Scientist: Which surface of the target, a Desulfobulbus secretion activator protein, does this minibinder cover?

Target: MSFARAFAATLQHEGGYSNNPKDKGGETYMGIARNKHPLWEGWPIIDACLHAGHALSLAPGLTDLVREFYRTEFWQPLSCDHIDVVSPEVAEELFEASVNCGPGNGTKFLQRALNALNARERFYPDLVVDGIMGPKTLQAVTMCLRKRSPRLLVRCQNGEQYLHYKAWSQHEDFPGVFGRT

Starting binder: MSDEEEDEEFARIMAKMFEKRGMDFDEESEKILRKLFRKYFDDDEFEKFIRRFRRELRERKRR

Modelled complex:
């Protein structure tokens, strides 16, 4: 099972807690934004720890809640359990890209990579690049990997992610956003 | 297919991705790509890849 490895690798550089009023993302913990997920069960624990002056890194159960957030909000909806059966590497890259760029974009990178490797629909019909993980995308992963290595597909996913960042107009943020790897 | 053959195919695919988007590939672009690809390529492998990739970009501009 690759979720634990993917979570550790993807989250290893997250800065923990932030609540800078100048930051449009607002209050965050381990990449989880309170503005987007106000009912997340970690917030009462965080609130209590901050009120008491206690370190969040030592809060009982908080790390487990972070892990479950990423499992339920990213790994499971992206069908990473199904992809993992075919290729742990592809599932892990899809997860990482989706955490960093959003599930829609991470799915689009995969769909574009699958189309790039398809050689004029030789292996499967080209996918609509809609950012929605569904049966056609899952089937395309399986069909692609009958003919291509996971190594090549993952590199194409990462290439699409790179081009997404390169198209981003904020050059000053470009290297900082890519602090991983 | 060998890893080297796959890397050559990947370079062609990447060049096509750049061509489709009309993007250039300058020295700063290369620095950022090296950081992103560090988990896939050591320094020698990356240098081989980047030489092939730049050649593919040049060849596509001639079309």
């Amino acid at each position: 099972m690759s979720f634990a490895r993917a979570f550790a690798a993807t989250l290893q550089h997250e800065g923990g807690y932030s609540n800078n009023p100048k930051d449009k993302g607002g209050e965050t913990y381990m990449g989880i934004a309170r503005n987007k997920h106000p009912l997340w069960e970690g917030w009462p624990i965080i609130d209590a720890c901050l009120h008491a002056g206690h370190a969040l890194s030592l809060a009982p159960g908080l790390t487990d809640l972070v892990r479950e957030f990423y499992r339920t909000e990213f790994w499971q909806p992206l069908s990473c359990d199904h992809i993992d059966v075919v290729s742990p590497e592809v599932a892990e890259e899809l997860f990482e890209a989706s955490v960093n760029c959003g599930p829609g974009n991470g799915t689009k990178f995969l769909q574009r990579a699958l189309n790039a490797l398809n050689a004029r629909e030789r292996f499967y019909p080209d996918l609509v690049v809609d950012g929605i993980m569904g049966p056609k995308t899952l089937q395309a992963v399986t069909m692609c990997l009958r003919k291509r290595s996971p190594r090549l597909l993952v590199r194409c996913q990462n290439g699409e992610q790179y081009l997404h960042y390169k198209a981003w107009s904020q050059h000053e943020d470009f290297p900082g956003v890519f602090g991983r790897t | 297919m060998s890893d080297e053959e796959e890397d050559e195919e990947f370079a062609r695919i990447m060049a096509k991705m750049f061509e489709k988007r009309g993007m250039d590939f300058d020295e700063e672009s290369e620095k950022i790509l090296r950081k992103l690809f560090r988990k896939y390529f050591d320094d020698d492998e990356f240098e081989k890849f980047i030489r092939r990739f730049r050649r593919e970009l040049r060849e596509r501009k001639r079309r």

Colleague: Mostly a helical stretch from Arg151 to Ala167, plus nearby Glu93 and Glu96. The binder has 63 residues, so every higher number here belongs to the target. All the structures and binding outcomes come from modeling, and none is measured.

Scientist: Take R38L. Arg38, in the binder's second helix, has no steady target contact.

Colleague: Computed binding goes down sharply. Leu38 makes no steady contact either, and the binder's Asp3 loses its hold on Arg151. The local contacts don't explain so large a drop.

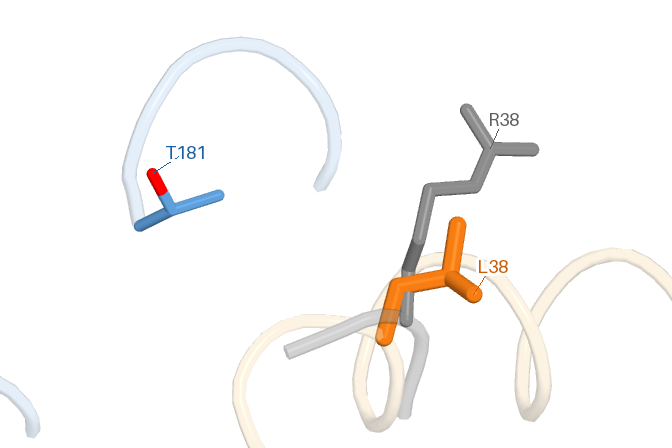
R38L near target Thr181, with the old side chain gray, the new one orange and target residues blue. Dashes in these pictures mark polar contacts in a single prediction; the text counts only contacts that most of the models share.

Scientist: What about I32L, in the same helix? Ile32 rests against the target's Tyr162.

Colleague: The calculation favors it, so this mutant becomes the incumbent, the design to beat. Leu32 reaches Tyr162, Tyr165, Lys166, Phe174 and Val177. Branching farther from the backbone probably lets it fit this largely aromatic patch.

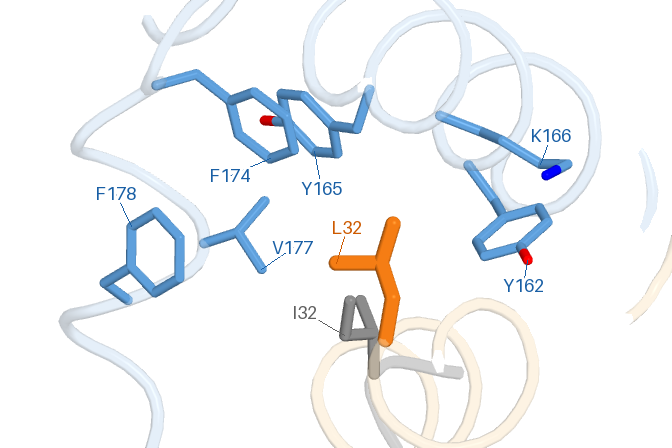
I32L with target Tyr162, Tyr165, Lys166, Phe174, Val177 and Phe178.

Scientist: And E9D/F10Y/F18Y, in the first helix? Glu9 pairs with Arg148, Phe10 lies on Arg155 and Cys156, and Phe18 meets Tyr162, Leu163 and Lys166.

Colleague: That mutant is predicted to bind worse. Asp9 keeps the salt bridge, Tyr10 adds Leu152 and a hydrogen bond to Arg155's backbone, and Tyr18 loses Lys166. No single substitution can be blamed.

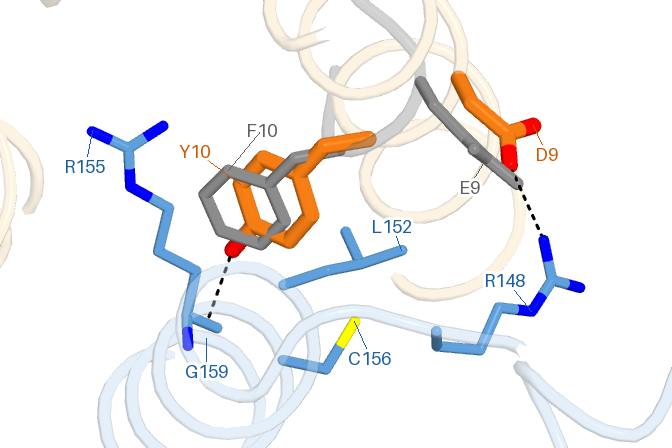
F10Y and E9D with target Arg148, Leu152, Arg155, Cys156 and Gly159.

Scientist: R21E reverses a charge. Arg21 pairs with Glu160 and touches Leu163, but sits near the positive Arg112.

Colleague: It is predicted to destabilize the complex greatly. Glu21 only grazes Leu163, and the salt bridge is gone. Placing an acid near Glu160 probably costs more than removing the repulsion from Arg112 saves.

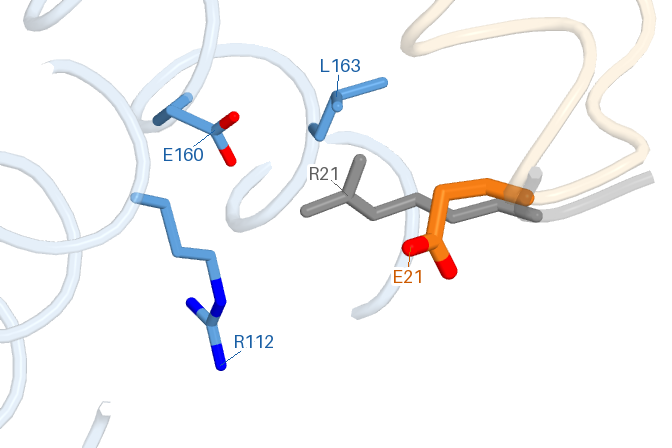
R21E with target Arg112, Glu160 and Leu163.

Scientist: How does I13E fare? Ile13, in the first helix, leans on Cys156.

Colleague: Computed binding goes down. Glu13 still touches Cys156, but a carboxylate likely suits that nonpolar contact poorly.

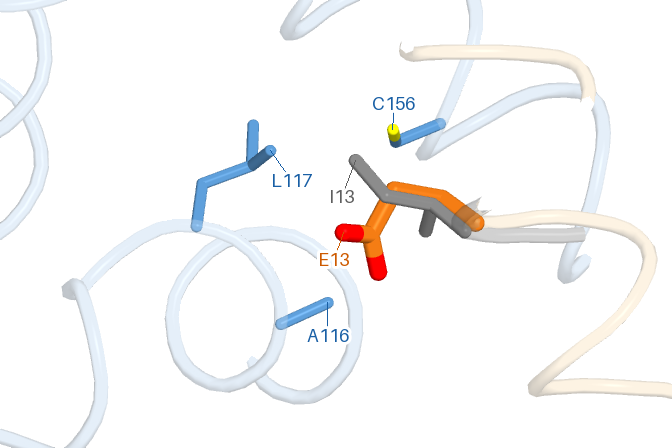
I13E with target Ala116, Leu117 and Cys156.

Scientist: F18V removes the ring that lies against Tyr162, Leu163 and Lys166.

Colleague: This is predicted to be helpful, and joins Leu32 in the incumbent. Val18 hardly reaches Leu163, but the binder's Met14 now meets Tyr162, and Asp24 swaps its backbone hydrogen bond to Lys166 for a salt bridge. A smaller residue may let its neighbors settle.

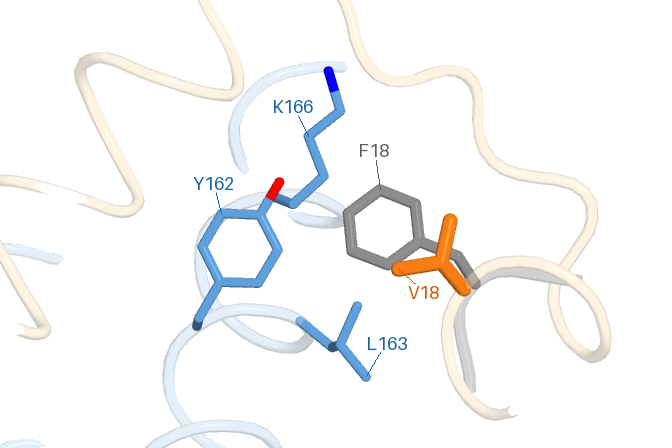
F18V with target Tyr162, Leu163 and Lys166.

Scientist: What of L32S? Leu32 currently covers Tyr162, Tyr165 and Lys166.

Colleague: The calculation disfavors it. Ser32 offers only a hydrogen bond to Tyr162, which apparently can't replace leucine's nonpolar packing.

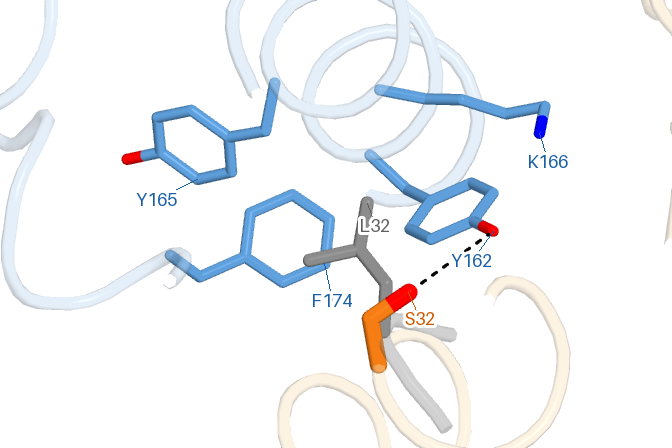
L32S with target Tyr162, Tyr165, Lys166 and Phe174.

Scientist: K39M falls in the loop after the second helix, where Lys39 forms salt bridges with Glu93 and Glu96.

Colleague: The mutant is predicted to bind far worse. Met39 just brushes Glu96, and the neighboring Tyr40 loses packing against Glu93 and Arg155. Methionine has similar length but no charge, which this acidic pair seems to need.

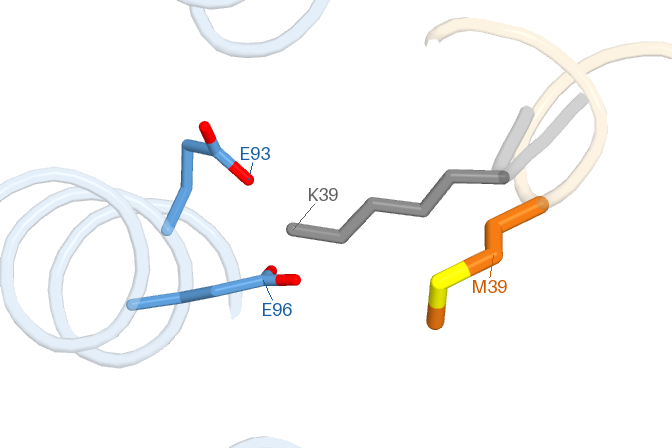
K39M with target Glu93 and Glu96.

Scientist: D7E lengthens an acid in the first helix. Asp7 pairs with Arg151.

Colleague: It is predicted to be harmful. Glu7 keeps the salt bridge, but Asp3 loses its packing and backbone hydrogen bond to Arg151. The extra length may disturb the arrangement around that arginine.

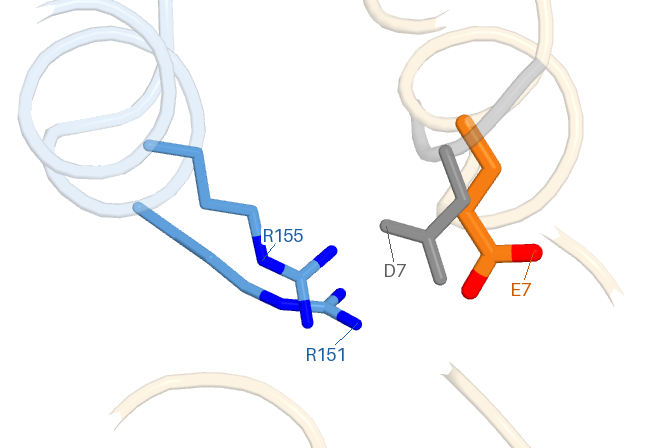
D7E with target Arg151 and Arg155.

Scientist: Consider F10Y/V18W/D24E. Phe10 touches Leu152, Arg155 and Cys156, Val18 skims Leu163, and Asp24, in the first loop, pairs with Lys166.

Colleague: Computed binding falls steeply. Tyr10 again hydrogen-bonds to Arg155's backbone and Trp18 reaches Tyr162, Leu163 and Lys166, while Glu24 has no steady partner and Asp3 lets go of Arg151. Renewed bulk at 18 or the lost salt bridges could be responsible, but the three substitutions can't be separated.

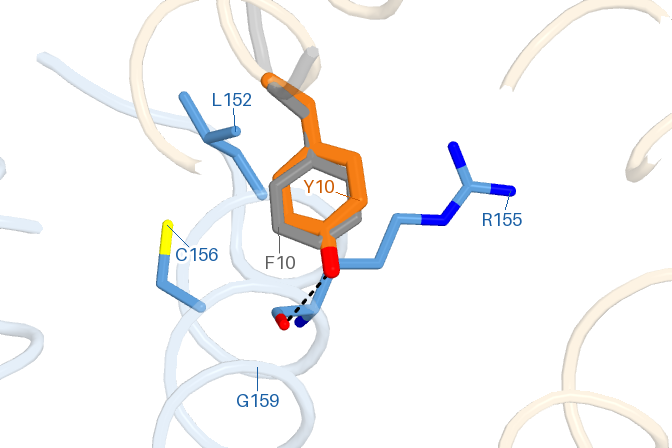
F10Y with target Leu152, Arg155, Cys156 and Gly159.

Scientist: And F10W alone, replacing that same ring on Leu152, Arg155 and Cys156?

Colleague: It is strongly disfavored by the calculation. Trp10 keeps those contacts and also hydrogen-bonds to Arg155's backbone, yet the binder's Phe37 loses Gly159 and Leu32 loses Lys166. The site may have no room for a ring larger than phenylalanine's, which would fit both Tyr10 mutants too.

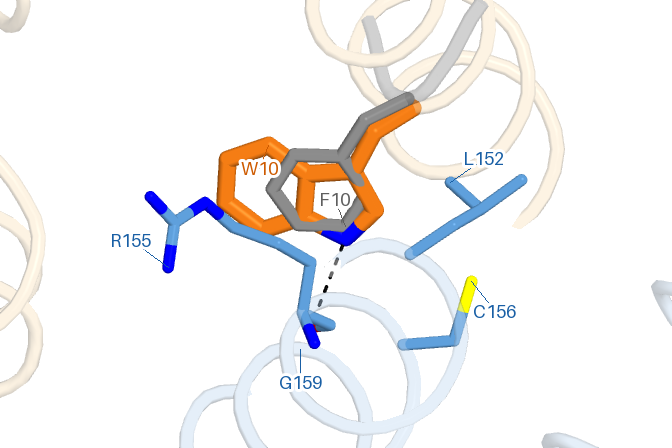
F10W with target Leu152, Arg155, Cys156 and Gly159.

Scientist: What does S29R do? Ser29, in the second helix, hydrogen-bonds to Lys166.

Colleague: A large destabilization of the complex is predicted. Arg29 gains a backbone hydrogen bond to Tyr162 but lies against Lys166, which loses its salt bridge to Asp24. Repulsion between the positive charges is the likely cause.

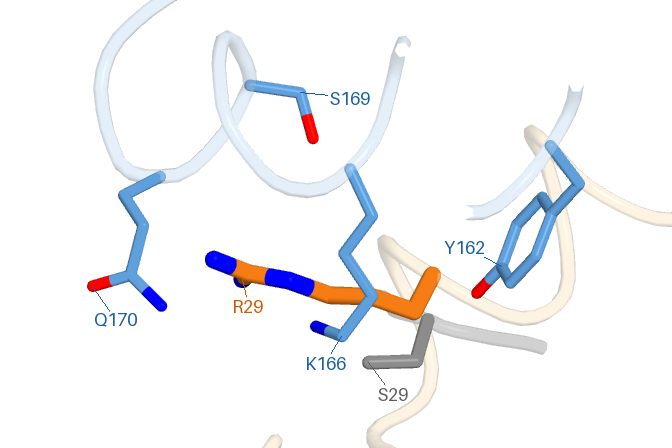
S29R with target Tyr162, Lys166, Ser169 and Gln170.

Scientist: L36F changes the same helix, where Leu36 sits against Tyr162 and Tyr165.

Colleague: It is predicted to be harmless but no help, so the incumbent stays. Phe36 keeps both tyrosines and adds Gln161 and a backbone hydrogen bond to Asn158. Losing the salt bridge between Asp24 and Lys166 may offset that.

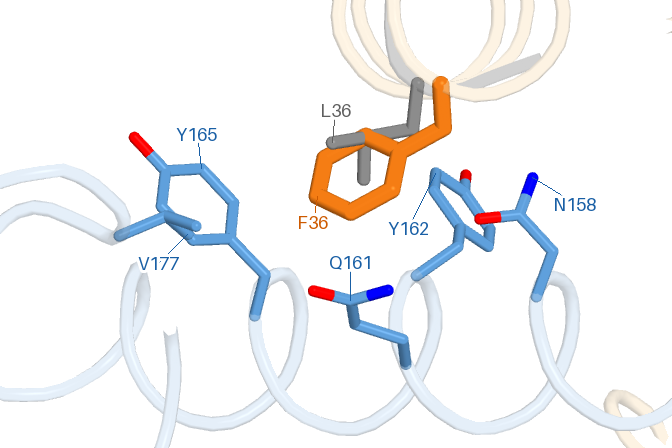
L36F with target Asn158, Gln161, Tyr162, Tyr165 and Val177.

Scientist: How about E6Q/M14L/M17R, in the first helix? Glu6 hydrogen-bonds to Ser149 and pairs with Arg151, Met14 touches Gly159 and Tyr162, and Met17 touches Glu160 and Leu163.

Colleague: Computed binding goes up, and all three enter the incumbent. Gln6 keeps Ser149 and lies against Arg151, while Leu14 covers Gly159 and Leu163. Arg17 keeps Leu163 and forms a salt bridge with Glu160, despite nearby Arg112. That pairing could contribute, but no mutant isolates it.

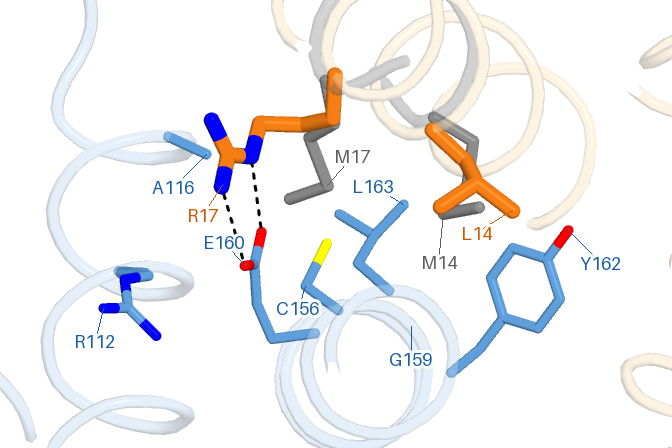
M17R and M14L with target Arg112, Ala116, Cys156, Gly159, Glu160, Tyr162 and Leu163.

Scientist: And F41Y? Phe41, in the loop after the second helix, rests on Arg155.

Colleague: Computed binding is essentially unchanged, so Phe41 stays. Tyr41 adds a hydrogen bond to Arg155, but the binder's Glu45 loses its salt bridge to Arg151, perhaps canceling the gain.

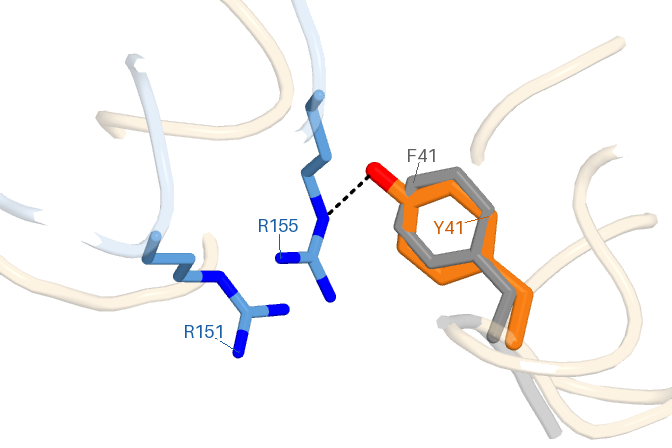
F41Y with target Arg151 and Arg155.

Scientist: Which design comes out best overall?

Colleague: The one carrying E6Q/M14L/M17R/F18V/I32L. It is predicted to bind far better than the start, with a confidently modeled interface.

Final binder: MSDEEQDEEFARILAKRVEKRGMDFDEESEKLLRKLFRKYFDDDEFEKFIRRFRRELRERKRR

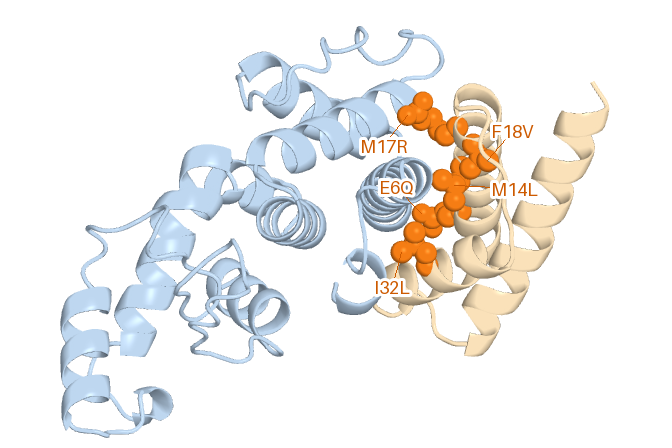
The whole final complex, with the target pale blue, the binder pale orange and side chains that differ from the start as orange spheres.

Scientist: So what does this target want from a binder?

Colleague: The predictions favor nonpolar packing along the target's helix: phenylalanine at binder position 10 over Arg155 and Cys156, isoleucine at 13 beside Cys156, leucine at 32 and leucine or phenylalanine at 36 against Tyr162 and Tyr165, and a small residue such as valine at 18. Tyr40, never varied, also makes extensive modeled contacts.

Around that core they favor complementary charges: Lys39 for Glu93 and Glu96, Asp7 for Arg151, Asp24 for Lys166, and an arginine for Glu160, supplied first by position 21 and in the final design by 17.

They disfavor acids at 13 or 21, a longer acid at 7, a larger ring at 10, serine at 32, a positive charge at 29 and loss of the charge at 39. They also favor keeping Arg38, although it makes no steady contact with the target.